# Fitting a nanobody to proteinase inhibitor I78

A glycine, flanked by two alanines, sits in a loop of proteinase inhibitor I78 from Nocardiopsis. With no side chain in the way, its backbone lies open to a partner, here a 113-residue nanobody. Everything said below about structure and binding comes from computed predictions, not measurements.

Target sequence: MKRVTVAAFVLASATSLGVGIPAAANAAVTDQGAPAQKSASFCKGKQEWPELAGAPAKMAKEIIERENPYVTAKILPEGSPVTLDFRCDRVWLFHEVDSPQLLLVNVPRVG

Starting nanobody: EVQLVESGGGVVQPGGSLRLSCVASRITVSRIDVAWYRQTPGNQRDWLATILSSGRTGYADSVKGRFTVSRDNAKNTVYLQMNSLRPEDTALYYCRDLTYKYWGQGTLVTVSS

This is the structural model for those sequences.
Amino acid sequence: MKRVTVAAFVLASATSLGVGIPAAANAAVTDQGAPAQKSASFCKGKQEWPELAGAPAKMAKEIIERENPYVTAKILPEGSPVTLDFRCDRVWLFHEVDSPQLLLVNVPRVG
Amino acid sequence: EVQLVESGGGVVQPGGSLRLSCVASRITVSRIDVAWYRQTPGNQRDWLATILSSGRTGYADSVKGRFTVSRDNAKNTVYLQMNSLRPEDTALYYCRDLTYKYWGQGTLVTVSS
Repeated sequence: MKRVTVAAFVLASATSLGVGIPAAANAAVTDQGAPAQKSASFCKGKQEWPELAGAPAKMAKEIIERENPYVTAKILPEGSPVTLDFRCDRVWLFHEVDSPQLLLVNVPRVG
Repeated sequence: EVQLVESGGGVVQPGGSLRLSCVASRITVSRIDVAWYRQTPGNQRDWLATILSSGRTGYADSVKGRFTVSRDNAKNTVYLQMNSLRPEDTALYYCRDLTYKYWGQGTLVTVSS
């Protein structure tokens, strides 16, 4: 069975509005050439593991680091504060609080 | 309330097969992610397999190639097909709704000669 991937979407560039006749005729830039997947070409290897939902965090870490040797998975309880930066070498693994198996609550992904 | 009910457990000889069922009520099974786990006495629950609402599946290495998770939307049921069973597969088997985090009651599988 074929899957059709729907490629998303560059948001339109800023639009100027003028009084009367459209003043945006010369200053509106449509960003047609922007890389649509800048973060994907920026980061190497597999970037998400939805198939590991519900798995123990330690098992998920082993699988993720085996499947993408450029990342390190970091295990934290759900609700832990994390930095707002983005890194290509990091995967956050959030686990249920009070789970002895540390069962994941998120889809693991690079970030 | 959402409920998941496991069935299909029983006694089987080594090398045999069983199919477990996880029947959902009050939720449409195609809209949730479901996982199978098992537990032996004195041990934690081990993850076995996941089927996402998209139909994508994942397996623990210990069961890959022997166990298959699947879904039948008309019966609102998730299955775990277990082949080439071994004595170490003896356990209480659970399904879990990963979206709302409900556990089933468990169904016992015993593999012995």

Residues are numbered sequentially along each chain, without an antibody numbering scheme. The glycine is the target's Gly54, and the nanobody's framework Tyr37 hydrogen-bonds to its backbone while Trp47 lies along the loop. CDR2 meets the target's Pro50 and Glu51, and CDR3 reaches its Glu78 and Glu96. In each round, a script mutates the best design so far, and the variant is compared with that design.

## Round 1: R56D

R56D gives a poorer predicted binder. The nanobody's Arg56, in CDR2, rests against the target's Pro50 and forms a salt bridge with Glu51, though it also lies near the like-charged Lys46. With aspartate, no reliable pose emerges, perhaps because an acid now faces Glu51. Arginine stays.

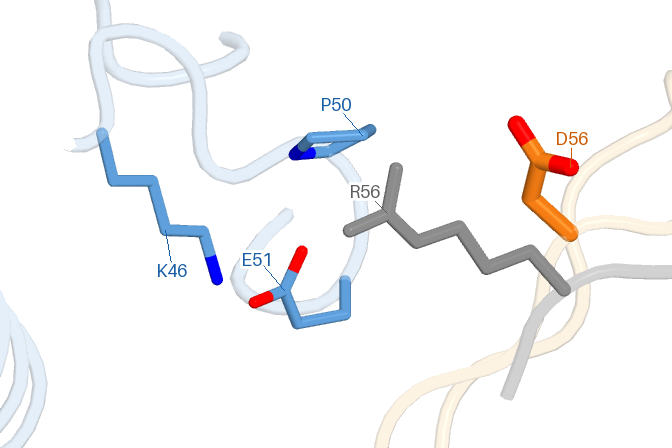
R56D beside the target's Lys46, Pro50 and Glu51, with the old side chain gray, the new one orange and target residues blue. The close-ups each come from a single predicted structure, whose polar contacts are dashed; the discussion ignores those that don't recur across predictions.

## Round 2: K101R

K101R is predicted to strengthen binding. Lysine at this CDR3 position pairs with the target's Glu78. Arginine keeps that salt bridge and also lies against the target's Glu96 and Val105, plausibly thanks to its broad, flat guanidinium group. The pose shifts, and the nanobody's Thr50 settles against the target's Ala53. This becomes the best design so far.

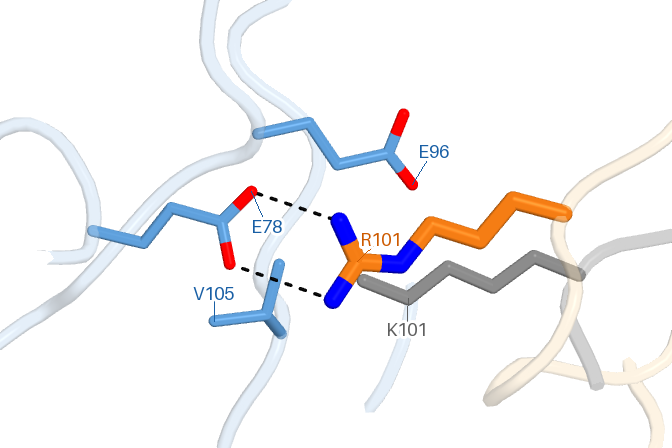
K101R with the target's Glu78, Glu96 and Val105.

## Round 3: R101E

With R101E, predicted affinity decreases sharply. The nanobody can no longer be placed with confidence. Swapping the arginine that bridges to the target's Glu78 for an acid probably turns attraction into repulsion, so Arg101 is retained.

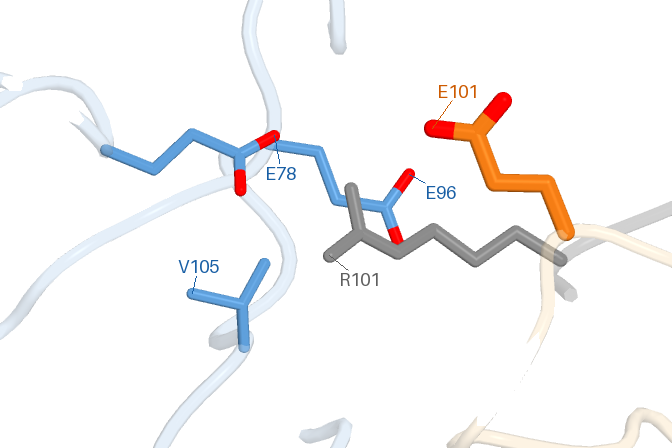
R101E laid onto the earlier pose, with the target's Glu78, Glu96 and Val105.

## Round 4: R56E/R101K

R56E/R101K is predicted to destabilize the complex severely. The pair replaces the arginines that bridge to the target's Glu51 and Glu78, and leaves no trustworthy pose to inspect. Either change could contribute, and neither is kept.

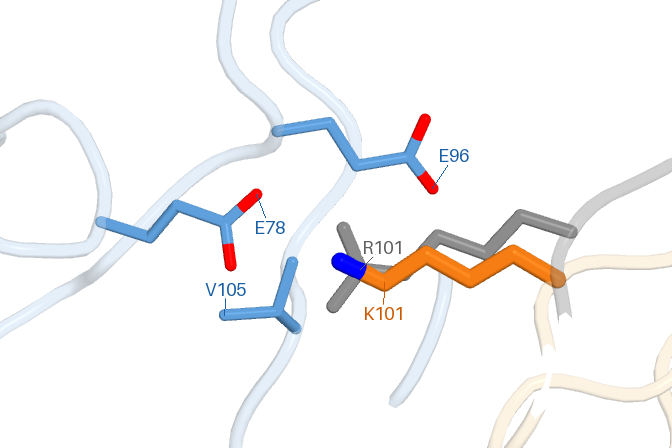
R101K laid onto the earlier pose, with the target's Glu78, Glu96 and Val105.

## Round 5: L52T/R56H

The modelled interface improves with L52T/R56H. Both CDR2 positions touch the target's Pro50 before and after, but the pose shifts and histidine gives up arginine's salt bridge to Glu51. That bridge is evidently dispensable here. Smaller side chains may fit better around the proline, although the credit cannot be divided between them. Both carry forward.

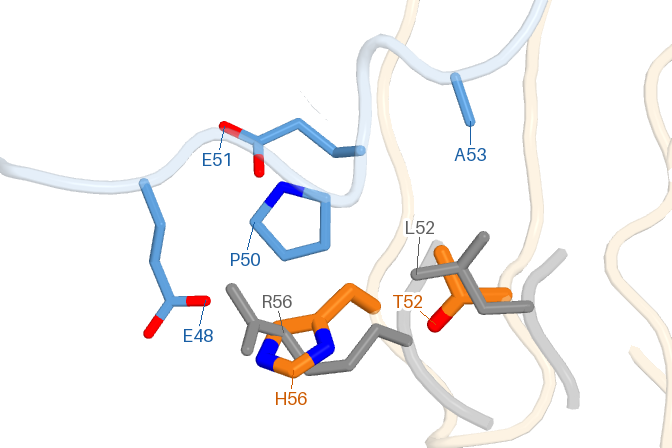
L52T/R56H near the target's Glu48, Pro50, Glu51 and Ala53.

## Round 6: T50V

T50V makes a better predicted binder. The nanobody's Thr50, in CDR2, hydrogen-bonds to the backbone of the target's Ala53. Valine has a similar shape but no hydroxyl, and nestles against both Ala53 and Glu51. Meanwhile the nanobody's Trp47 gains a hydrogen bond to the Ala53 backbone, which may compensate for the one lost. Valine joins the best design so far.

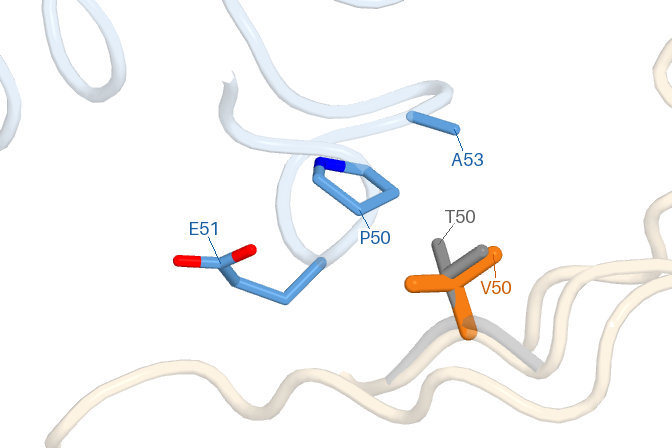
T50V with the target's Pro50, Glu51 and Ala53, the old binder laid onto the new pose.

## Round 7: I32T

I32T leaves predicted affinity about the same. Neither isoleucine nor threonine at this CDR1 position makes lasting contact with the target, so the added polarity has little to act on. Ile32 stays.

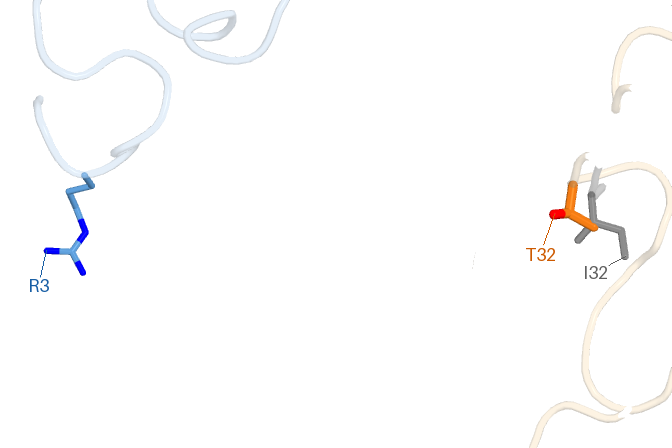
I32T, shown with the target's Arg3.

## Round 8: R96Y

R96Y is predicted to weaken binding greatly. The nanobody's Arg96, in CDR3, forms a salt bridge with the target's Glu96. Tyrosine is neutral and bulky, and the complex has no dependable pose with it. The charge pair looks like an anchor, and arginine remains.

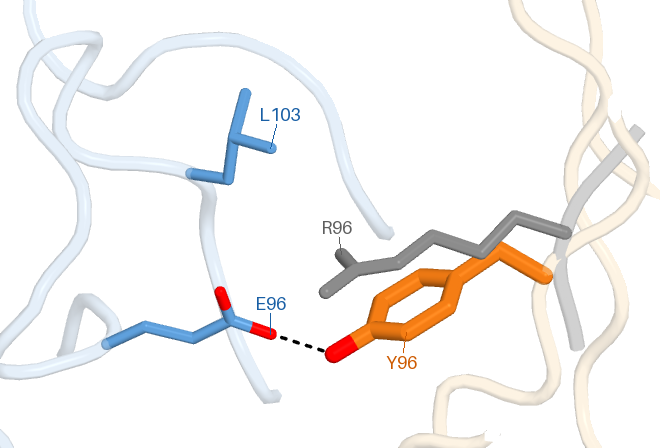
R96Y beside the target's Glu96 and Leu103.

## Round 9: H56E/R101K

The modelled interface deteriorates badly with H56E/R101K. Glutamate still touches the target's Pro50, as histidine does, but brings negative charge near Glu51. Lysine keeps the target's Glu78 and Val105 as partners while losing Glu96, and the nanobody's Val50 loses contact with the target's Ala53. The pair is discarded.

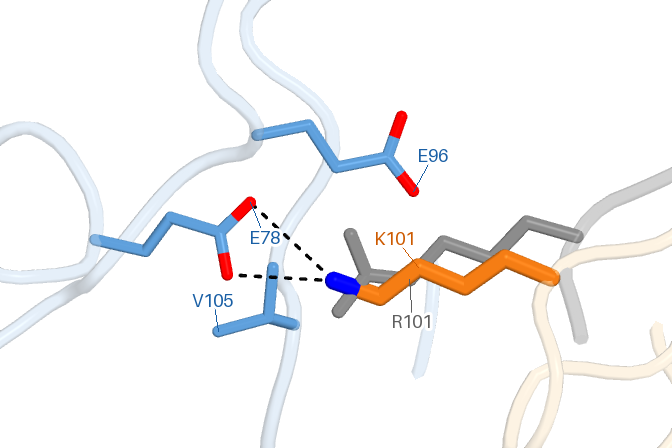
R101K with the target's Glu78, Glu96 and Val105.

## Round 10: R101K

R101K alone yields a poorer predicted binder. The salt bridge to the target's Glu78 survives, but the contacts with Glu96 and Val105 disappear, suggesting that arginine's shape matters alongside its charge. The drop is smaller than in round 9, which implicates the nanobody's Glu56 in that larger loss. Arg101 stays.

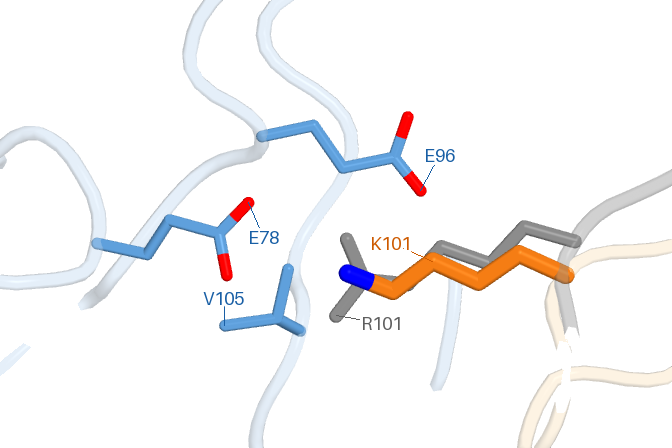
The single mutation R101K near the target's Glu78, Glu96 and Val105.

## Round 11: Y59F/R101I

Predicted affinity decreases steeply with Y59F/R101I. The nanobody's Tyr59, in CDR2, only grazes the target's Glu51, and phenylalanine makes no regular contact. In a shifted pose, isoleucine merely brushes the target's Glu78 and Glu96, with no salt bridge. The missing charge is the likelier cause, though the mutations arrive together. Both are dropped.

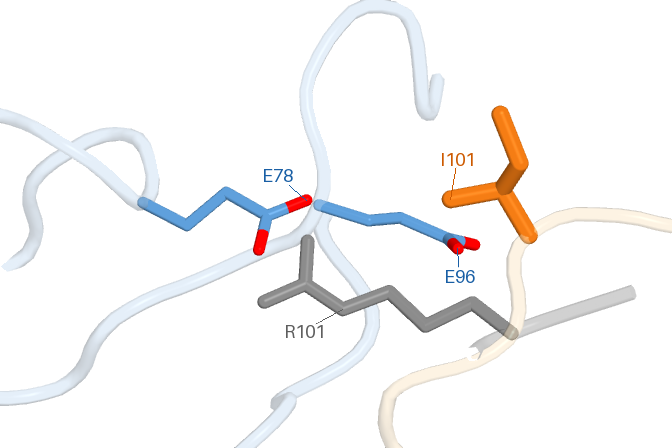
R101I with the target's Glu78 and Glu96, the old binder laid onto the new pose.

## Round 12: R101S

R101S gives a far poorer predicted binder. Serine, short and neutral, holds none of arginine's contacts. The pose moves, and the nanobody's Trp47 parts from the target's Pro56. A new hydrogen bond from the nanobody's Arg96 to the backbone of the target's Leu104 apparently cannot make up the difference. Serine is set aside.

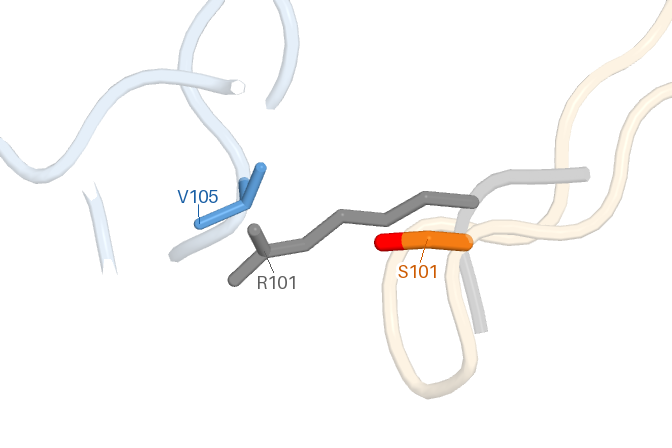
R101S with the target's Val105, the old binder laid onto the new pose.

## Round 13: V50A/S53R

V50A/S53R is predicted to destabilize the complex markedly. Alanine still touches the target's Ala53 but loses valine's contact with Glu51. The nanobody's position 53, in CDR2, engages the target as neither serine nor arginine. An underfilled space at position 50 is a plausible cause, but an indirect effect of the arginine remains possible. Neither is adopted.

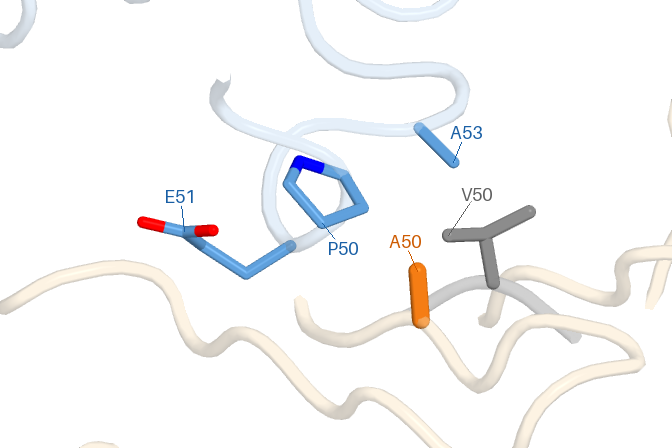
V50A beside the target's Pro50, Glu51 and Ala53.

## Round 14: D33Q

D33Q is predicted to weaken binding. The nanobody's Asp33, in CDR1, has only a glancing contact with the target's Ala53, and glutamine has no persistent one. So small a change in contacts does not explain the result. Aspartate stays.

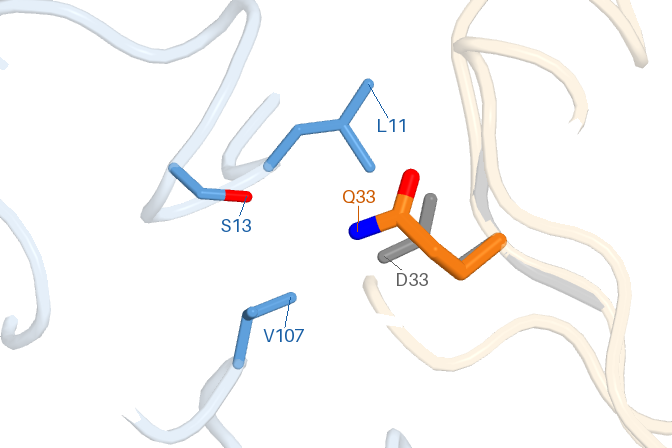
D33Q with the target's Leu11, Ser13 and Val107, the old binder laid onto the new pose.

## Round 15: I32W

With I32W, the modelled interface is about as good as before. The pose shifts, yet even tryptophan finds no steady partner on the target from this CDR1 position. The best design so far is unchanged.

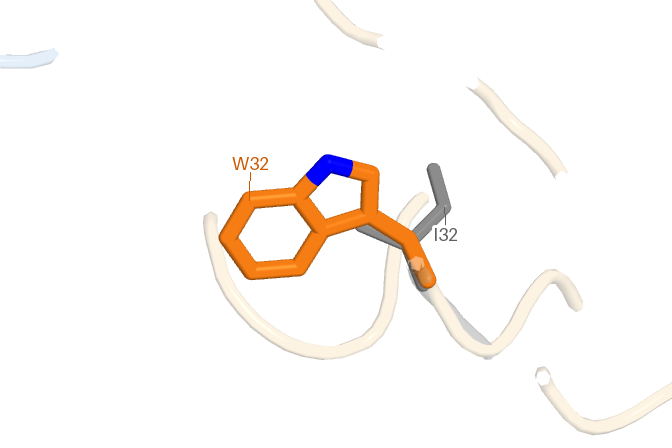
I32W, the old binder laid onto the new pose, with no target residue close enough to draw.

## Round 16: T57Y/L98I

Predicted affinity decreases with T57Y/L98I. In CDR2, threonine and tyrosine alike just skim the target's Glu51. In CDR3, Leu98 covers the target's Ala53 and Gly54, whereas isoleucine reaches only Gly54. Branching closer to the backbone may fit this loop less well, though the tyrosine could share the blame. The pair is not kept.

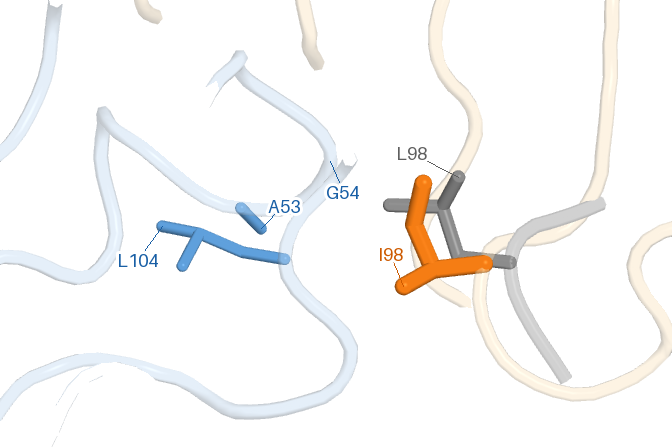
L98I near the target's Ala53, Gly54 and Leu104.

## Round 17: I32L/V50I

The modelled interface deteriorates with I32L/V50I. Leucine, like isoleucine before it at position 32, has no stable target contact. At position 50, isoleucine meets the target's Glu51 and Ala53 just as valine does, but the pose shifts. Since position 32 tolerates other changes, crowding at position 50 is a reasonable guess. Both are left behind.

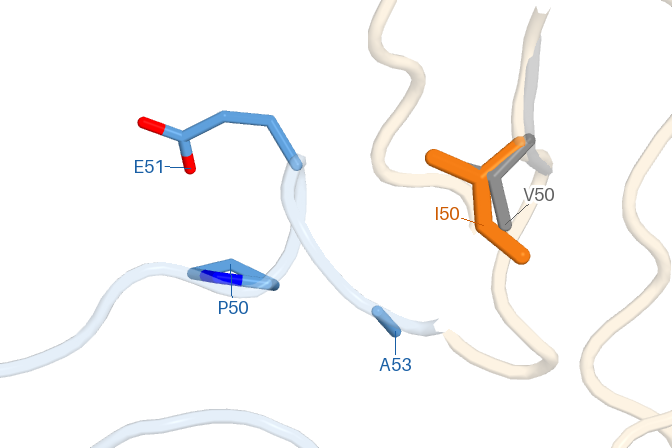
V50I with the target's Pro50, Glu51 and Ala53, the old binder laid onto the new pose.

## Round 18: R31L

R31L makes no appreciable difference to predicted binding. Neither side chain at this CDR1 position holds on to the target, so this positive charge seems to contribute little. Arg31 stays.

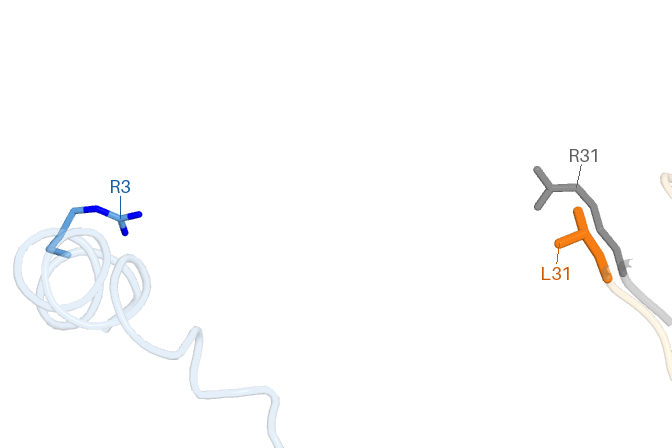
R31L, shown with the target's Arg3.

## The final design

The best design overall is the one from round 6, carrying T50V/L52T/R56H/K101R. It is a far better predicted binder than the starting nanobody, and its interface is modelled with confidence.

Final nanobody: EVQLVESGGGVVQPGGSLRLSCVASRITVSRIDVAWYRQTPGNQRDWLAVITSSGHTGYADSVKGRFTVSRDNAKNTVYLQMNSLRPEDTALYYCRDLTYRYWGQGTLVTVSS

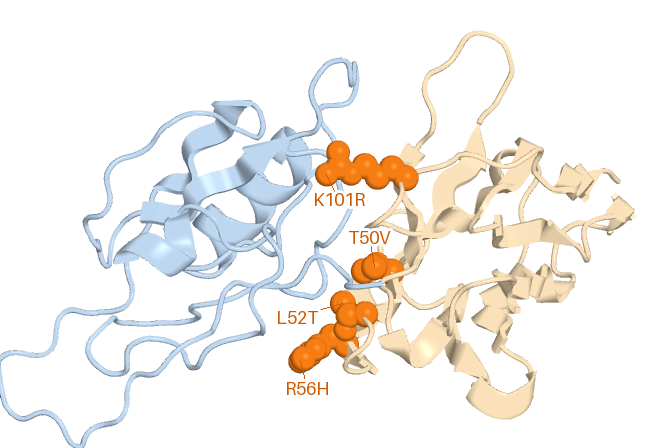
The final complex, with the target pale blue, the nanobody pale orange and the side chains that differ from the start as orange spheres.

## What this target wants

The predictions favor two arginines in CDR3. The nanobody's Arg96 pairs with the target's Glu96, while Arg101 pairs with Glu78 and also covers Glu96 and Val105. Lysine at 101 is a partial substitute, and designs with a neutral or acidic residue there fare much worse, as does tyrosine at 96.

Along the target's loop from Pro50 to Gly54, the models prefer a close fit: valine at nanobody position 50, the threonine and histidine pair at 52 and 56, and leucine at 98. Acids at 56 are best avoided, and variants with a smaller or larger residue at 50 lose ground, though always alongside a second mutation. In CDR1, positions 31 and 32 look permissive, while Asp33 is worth keeping.

The framework, never mutated here, carries the rest of the modelled interface. The nanobody's Tyr37 and Trp47 offer aromatic surface and hydrogen bonds to the backbone of the target's Gly54 and Ala53, its Gln44 and Arg45 meet the target's Pro100 and Gln101, and its Tyr37 and Trp103 cover the target's Leu103.